Interviewer: The target is a bacterial Cupin 2 conserved barrel domain-containing protein, and the site mixes charged, polar and greasy side chains across strands and loops. How can an antibody Fv cover the greasy ones without stranding the polar ones?

Target sequence: MEDFKITRVYADQNGDSRFAEVSKPLRHAGDIGFLSEPEQVETISFRKVVPGYDYDFHTAPARQYIILLDGEIEIETSLGEKKQFKAGEILLMEDTTGKGHKTRNLLPQVRHSIFVTLKD

Starting antibody: VH: QVQLVQSGAEVKKPGASVKVSCKASGYDLTYIIINWVRQAPGQGLEWMGWIELEEGETNYAQKVQGRVTMTADTSTSTAYMDLRSLRSDDTAVYYCARESFNSDWPGSIGMKVWGQGTTVTVSS VL: DIVMTQTPLSLSVTPGQPASISCKSSQSLRNLWRVTKLYWYLQKPGQPPQLLIYEVSNRASGVPDRFSGSGSGTDFTLKISRVEAEDVGIYYCMQNLDGLATFGQGTKVEIK

Folding the sequences together gives this model.
Amino acid sequence: MEDFKITRVYADQNGDSRFAEVSKPLRHAGDIGFLSEPEQVETISFRKVVPGYDYDFHTAPARQYIILLDGEIEIETSLGEKKQFKAGEILLMEDTTGKGHKTRNLLPQVRHSIFVTLKD
Amino acid sequence: QVQLVQSGAEVKKPGASVKVSCKASGYDLTYIIINWVRQAPGQGLEWMGWIELEEGETNYAQKVQGRVTMTADTSTSTAYMDLRSLRSDDTAVYYCARESFNSDWPGSIGMKVWGQGTTVTVSS
Amino acid sequence: DIVMTQTPLSLSVTPGQPASISCKSSQSLRNLWRVTKLYWYLQKPGQPPQLLIYEVSNRASGVPDRFSGSGSGTDFTLKISRVEAEDVGIYYCMQNLDGLATFGQGTKVEIK
């Protein structure tokens, strides 16, 4: 059984943000491939991020997927752990409380991403 | 790293104008929003408006609409607040403050960086 | 304009005791992206204001965990679990829903 793996950011019981891995099981779906279980979503938003924004620690405003279309970013947790992410990668942001995380653009260009807010 | 330095104190007579400057430094300024907030002696904070430094877009509080003009000089990374037809109740400390934004969600973290304040005294 | 109403306007607290400040808005502060645009600022004597809490409940960098924010819709609360001498000052709530900010009247917190 193959899994689709996604990096997750969440808040622990002390309010510190942390990385974890989420696995979405992929089930055989006939001749055309494998599918995860469907998920209910509230909204989809498309974003352009310009360089020069002030990037301080912040929480996610809702549980959401972030799909990176281009560019590269670094996420820093409240405990100082850093991970880098590129175009095509997907993040699940679930640190809706606590100290939050910090996002830094690694390239000096405008980047594009999709936000998908999950239904609670 | 990010700093806002304001111009010095001003003493004005009723009917005059005052122009307060707010110089931003310590970063690349491709997209900056500066808020202006004033505080009369013994009174609370009153938001006056904001200006976006690159394109000069502004938004003013209704109470000061028509008397205030906010401008920017991108070559010096300086915002200006010009208040006209001064009255004694315009006596206040005037602050500039930079809006901080969430880099991966459309939202504002708020006014994290504040200038030192500029005292404007309007005496008859 | 969205009106922000704080209660009480003045609060005298014994050191080490809790404090609670209420802020009520004239309309909901929740935007289309489900973000509630409510902020708390502290102005210590002789200083510019400083950000304490953004978007209802998030502490800004460097803010002690004795400060907490809560609320939804139109009713919001700032709590200080144990007031310390350095917490003296005037606390303001602020909304920034549609790019037109308004402050509450302020709550002066003093030590008894």
């Amino acid at each position: 059984m193959e899994d689709f793996k996604i990096t997750r950011v969440y808040a622990d019981q002390n309010g510190d943000s942390r990385f974890a891995e989420v696995s979405k099981p992929l089930r055989h779906a006939g001749d055309i491939g494998f599918l995860s279980e469907p998920e209910q979503v509230e909204t989809i938003s498309f974003r352009k991020v310009v360089p020069g924004y002030d990037y301080d620690f912040h929480t996610a405003p809702a549980r959401q997927y972030i799909i990176l279309l281009d560019g590269e970013i670094e996420i820093e947790t409240s405990l100082g752990e850093k991970k880098q992410f590129k175009a095509g990668e997907i993040l699940l942001m679930e640190d809706t409380t606590g100290k939050g995380h910090k996002t830094r653009n690694l390239l000096p260009q405008v980047r594009h991403s999709i936000f998908v807010t999950l239904k609670d | 790293q990010v700093q806002l330095v304001q111009s010095g104190a001003e003493v004005k007579k009723p009917g005059a104008s005052v122009k307060v400057s707010c110089k931003a430094s310590g970063y690349d300024l491709t997209y900056i929003i500066i808020n202006w907030v004033r505080q009369a002696p013994g009174q609370g904070l009153e938001w006056m408006g904001w200006i976006e430094l690159e394109e000069g877009e502004t938004n003013y509080a209704q109470k000061v609409q028509g008397r205030v003009t906010m401008t920017a000089d991108t070559s010096t990374s300086t915002a200006y607040m010009d208040l006209r037809s001064l009255r004694s109740d315009d006596t206040a400390v005037y602050y500039c403050a930079r809006e901080s934004f969430n880099s991966d969600w459309p939202g504002s973290i708020g006014m994290k960086v504040w200038g030192q304040g500029t005292t404007v005294t309007v005496s008859s | 304009d969205i009106v922000m109403t704080q209660t009480p306007l003045s609060l005298s607290v014994t050191p080490g005791q809790p404090a609670s400040i209420s802020c009520k808005s004239s309309q909901s502060l929740r935007n289309l992206w489900r973000v509630t645009k409510l902020y708390w600022y502290l102005q210590k004597p002789g200083q510019p204001p400083q950000l304490l809490i953004y978007e209802v409940s998030n502490r800004a960098s460097g803010v002690p965990d004795r400060f907490s924010g809560s609320g939804s819709g139109t009713d919001f609360t700032l709590k200080i679990s144990r007031v310390e001498a350095e917490d003296v000052g005037i606390y303001y709530c602020m909304q920034n829903l549609d790019g037109l900010a308004t402050f509450g009247q302020g709550t002066k917190v003093e030590i008894k």

Designer: We can compare each variant with the parent sequence, the best design so far. All structures and binding effects here are model predictions, not experimental findings. Numbering is sequential along each chain, and residues not marked heavy or light are the target's.

Interviewer: What does light R34S, in CDR-L1, do?

Designer: It is predicted to be damaging, so the arginine stays. Neither version can be placed reliably on the target, so contacts offer no explanation.

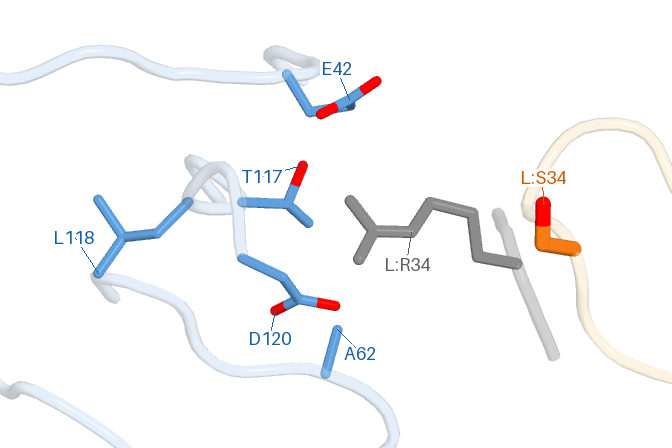
Light R34S near target E42, L118 and D120, with the old side chain gray, the new one orange and target residues blue. Only one of the repeated predictions is pictured each time, with dashes for its possible hydrogen bonds; the discussion ignores those that don't recur across predictions.

Interviewer: And heavy N102Y with heavy W105L, in CDR-H3?

Designer: The modelled interaction gets stronger, and this becomes the parent sequence. A defined binding arrangement emerges, with both backbones hydrogen-bonding to R47. The tyrosine rests against H58, while the leucine nestles among A60, P61, Q64, I66 and M93. That largely nonpolar pocket may suit leucine better than bulky tryptophan, but the mutations share the credit.

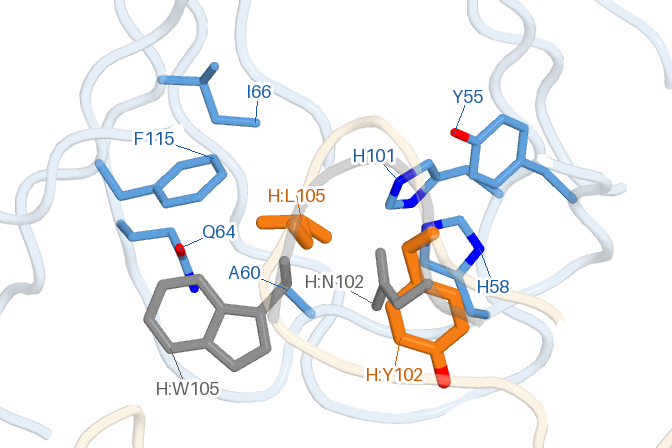
Heavy W105L and N102Y with target H58, A60, Q64 and I66.

Interviewer: What about heavy T30V in CDR-H1 with light A60V in CDR-L2?

Designer: The pair is predicted to be tolerated, without gain, and is not kept. Heavy T30 grazes P51 and G52, its replacement only P51, and either light residue just brushes D56. Such marginal contacts probably matter little.

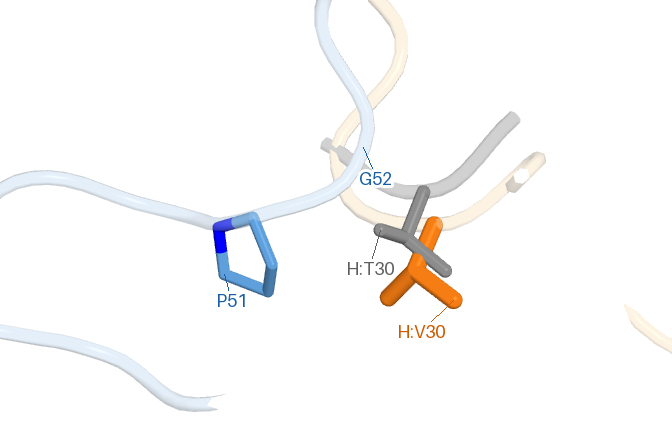
Heavy T30V beside target P51 and G52.

Interviewer: Suppose heavy Y102N restores the asparagine, alongside light N58F in CDR-L2.

Designer: The modelled interaction gets weaker, and the parent sequence stands. The placement becomes uncertain. The ring against H58 is gone, and phenylalanine cannot make light N58's hydrogen bond to T59. Either loss could be responsible.

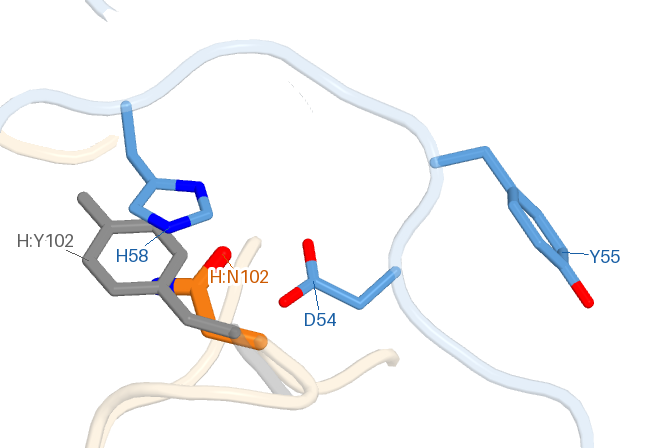
Heavy Y102N with target D54, Y55 and H58.

Interviewer: How does heavy D104E in CDR-H3 fare with light S61N in CDR-L2?

Designer: Together they are predicted to be severely damaging, and both are dropped. The aspartate hydrogen-bonds to H58, H101 and T103, and the serine to D56; the variant has no dependable arrangement. Glutamate keeps the charge but may overreach that polar cluster, though the light mutation could also be at fault.

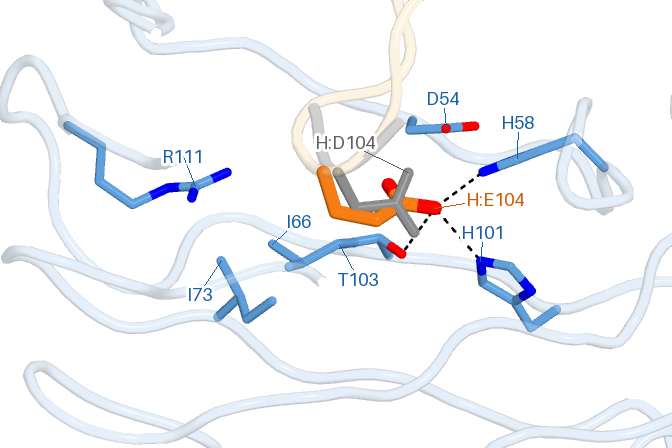
Heavy D104E among target H58, H101, T103 and R111.

Interviewer: And heavy D28Y in CDR-H1 plus heavy P106V in CDR-H3?

Designer: The modelled interaction gets much weaker, so neither is kept. In the parent sequence, the aspartate has no consistent partner, while the proline lies against F115. The variant cannot be positioned with confidence. Proline's rigidity may shape the loop, but its effect isn't isolated.

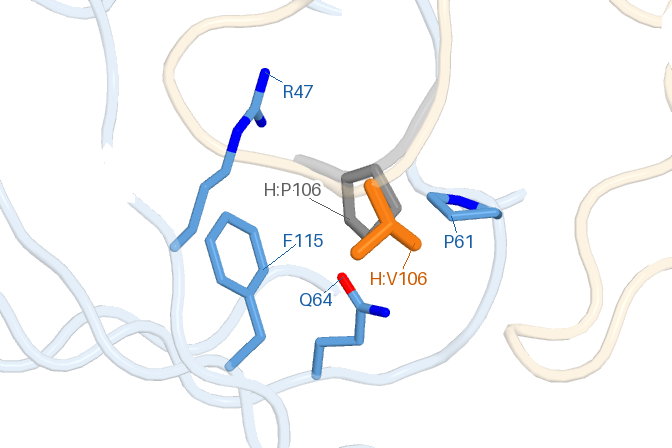
Heavy P106V near target R47, P61, Q64 and F115.

Interviewer: What happens with heavy I109F, also in CDR-H3?

Designer: It is predicted to be advantageous and enters the parent sequence. Isoleucine touches D56 alone, whereas phenylalanine also reaches D54 and H58. A broad, flat ring plausibly covers this loop better.

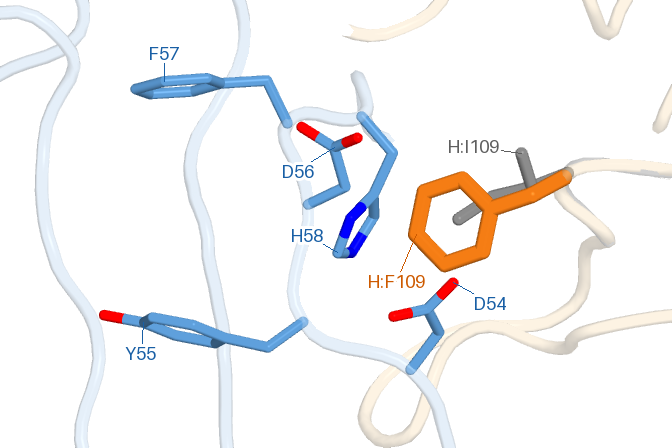
Heavy I109F beside target D54, D56 and H58.

Interviewer: Take heavy Y31A in CDR-H1 with heavy S103Q in CDR-H3.

Designer: The modelled interaction gets stronger, and both carry forward. Alanine retains the tyrosine's contact with V50. Glutamine gives up serine's contact with Y53 and bond to the T103 backbone, but hydrogen-bonds to N105 and the G52 backbone, while its own backbone still bonds to R111. Elsewhere, heavy E54 meets V50 and heavy E55 forms a salt bridge with K48. Glutamine's reach may help, though neither mutation is tested alone.

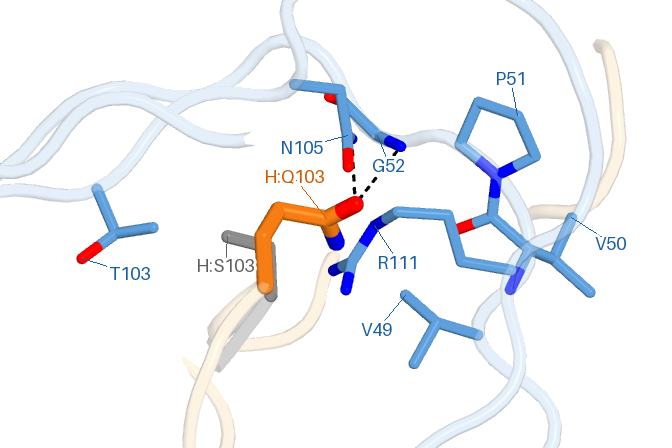
Heavy S103Q with target G52, T103, N105 and R111.

Interviewer: Does heavy S100T, in CDR-H3, change anything?

Designer: The modelled interaction holds level, so serine stays. Both hydroxyls bond to D54, which may be what counts. Threonine adds close contact there and light R34 meets E42, but heavy Y27 leaves Y53.

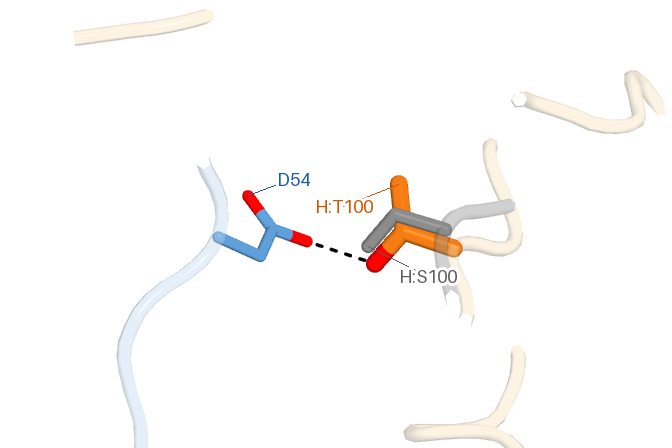
Heavy S100T beside target D54.

Interviewer: What about heavy Y27P in CDR-H1?

Designer: That is predicted to be tolerated, but is not adopted. Tyrosine leans on Y53, which proline only skims. Heavy D28 moves against Y53, perhaps compensating.

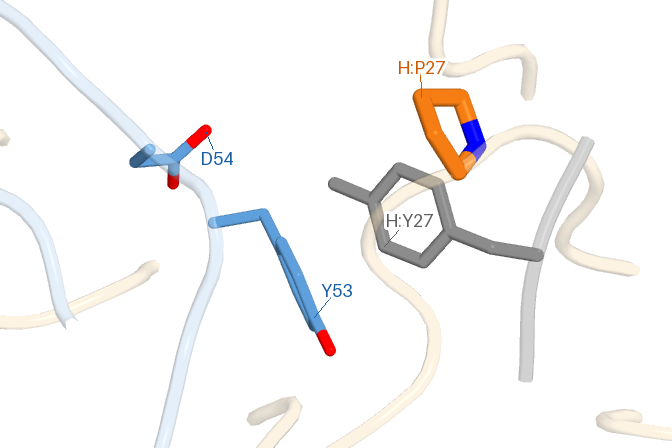
Heavy Y27P near target Y53 and D54.

Interviewer: And heavy Y102D combined with heavy L105F?

Designer: This variant is predicted to be highly damaging and is discarded. Both backbones still bond to R47, and aspartate adds a hydrogen bond to H58. But phenylalanine trades I66 and M93 for H58, H101 and F115, suggesting that it fits the pocket poorly. Heavy P106 loses F115, heavy Y27 loses Y53, and the K48 salt bridge breaks. The new charge near D54 could also hurt.

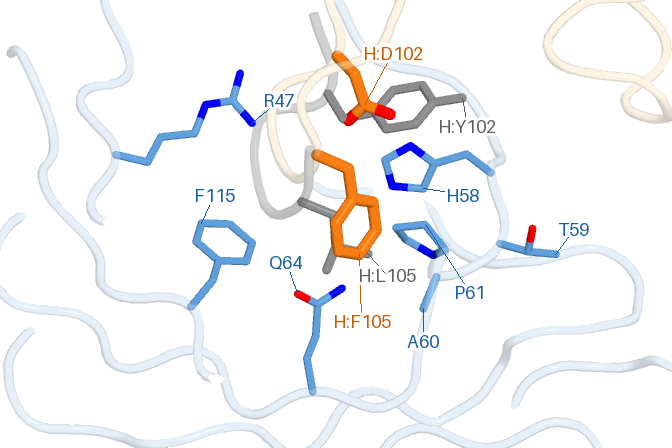
Heavy L105F and Y102D with target R47, H58, P61 and F115.

Interviewer: How about heavy L105V alone?

Designer: It is predicted to be tolerated, with no advantage, so leucine remains. Valine keeps the R47 backbone bond and touches A60, P61 and M93, but not Q64 or I66. Heavy P106 gains P61, while heavy E54 loses V50. Apparently the pocket need not be completely filled.

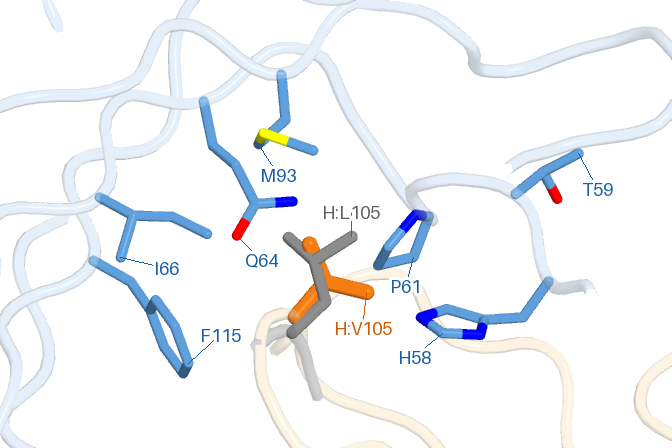
Heavy L105V among target P61, Q64, I66 and M93.

Interviewer: What does light Y54S do, in the framework?

Designer: The modelled interaction gets far weaker, and the mutation is rejected. Tyrosine hydrogen-bonds to the F57 backbone; with serine, no reliable arrangement remains. Serine also has a hydroxyl, but is probably too short to reach.

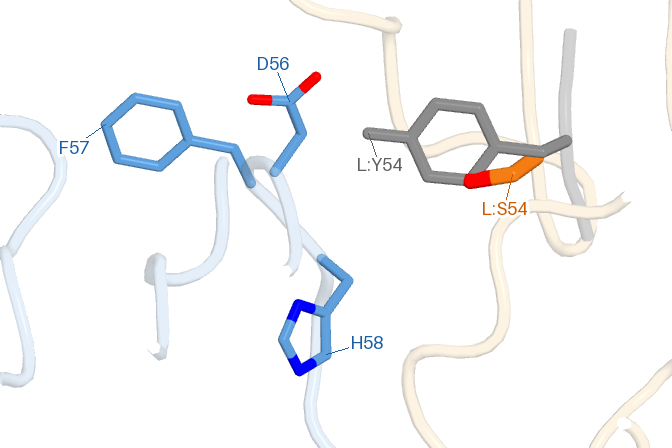
Light Y54S near target D56, F57 and H58.

Interviewer: And light Y54H?

Designer: Histidine is predicted to be advantageous and is kept. It preserves the F57 backbone bond and adds contact with H58. Light N58 regains its bond to T59, although heavy E55 loses K48. Given the serine result, this position seems to need a polar ring with enough reach.

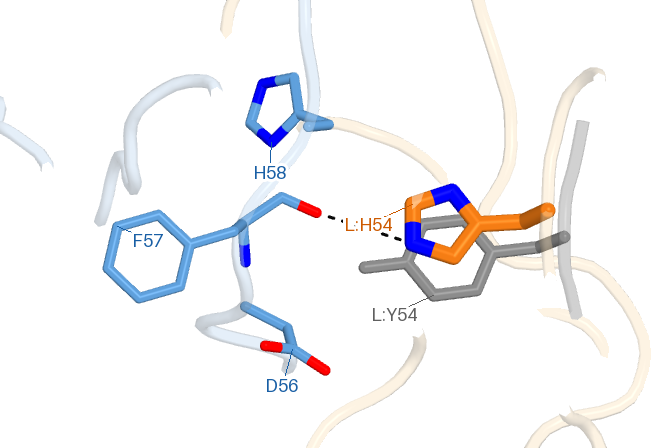
Light Y54H near target D56, F57 and H58.

Interviewer: Which design comes out best overall?

Designer: That variant, with heavy Y31A, N102Y, S103Q, W105L and I109F, plus light Y54H. Its modelled interaction is far stronger than the start's, and its interface is confidently predicted.

Final antibody: VH: QVQLVQSGAEVKKPGASVKVSCKASGYDLTAIIINWVRQAPGQGLEWMGWIELEEGETNYAQKVQGRVTMTADTSTSTAYMDLRSLRSDDTAVYYCARESFYQDLPGSFGMKVWGQGTTVTVSS VL: DIVMTQTPLSLSVTPGQPASISCKSSQSLRNLWRVTKLYWYLQKPGQPPQLLIHEVSNRASGVPDRFSGSGSGTDFTLKISRVEAEDVGIYYCMQNLDGLATFGQGTKVEIK

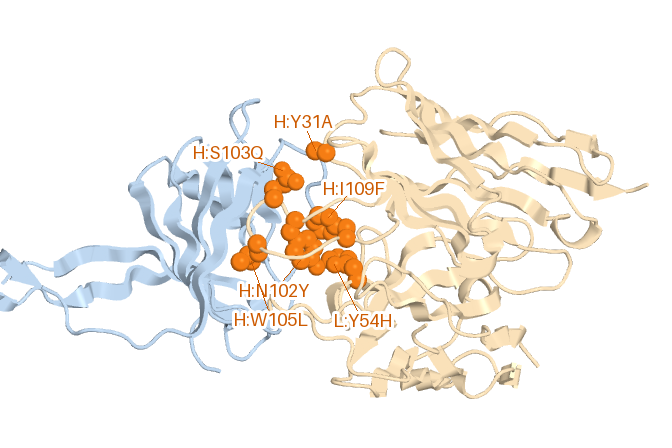
The whole final complex, with the target pale blue, the antibody pale orange and side chains that differ from the start as orange spheres.

Interviewer: So what does this target want from a binder?

Designer: The predictions favor an interface centred on CDR-H3. That means an aliphatic side chain at heavy 105 in the pocket by P61 and M93, backbone bonds to R47, and rings at heavy 102, heavy 109 and light 54 around H58. They also favor keeping heavy D104 in its polar cluster, heavy Q103 by G52 and N105, and heavy P106 against F115, though these only change in pairs.

Positive charges complement the acidic surface: heavy R98 pairs with D54, heavy K112 with D54 and D56, light R30 with D120, and light R34 with E42 and D120. Heavy 27, 30 and 100 appear more forgiving.

The predictions argue against serine at light 34 or 54. Less certainly, because those mutations have partners, they discourage bulky rings at heavy 105, aspartate or asparagine at heavy 102, and replacing light N58 or S61.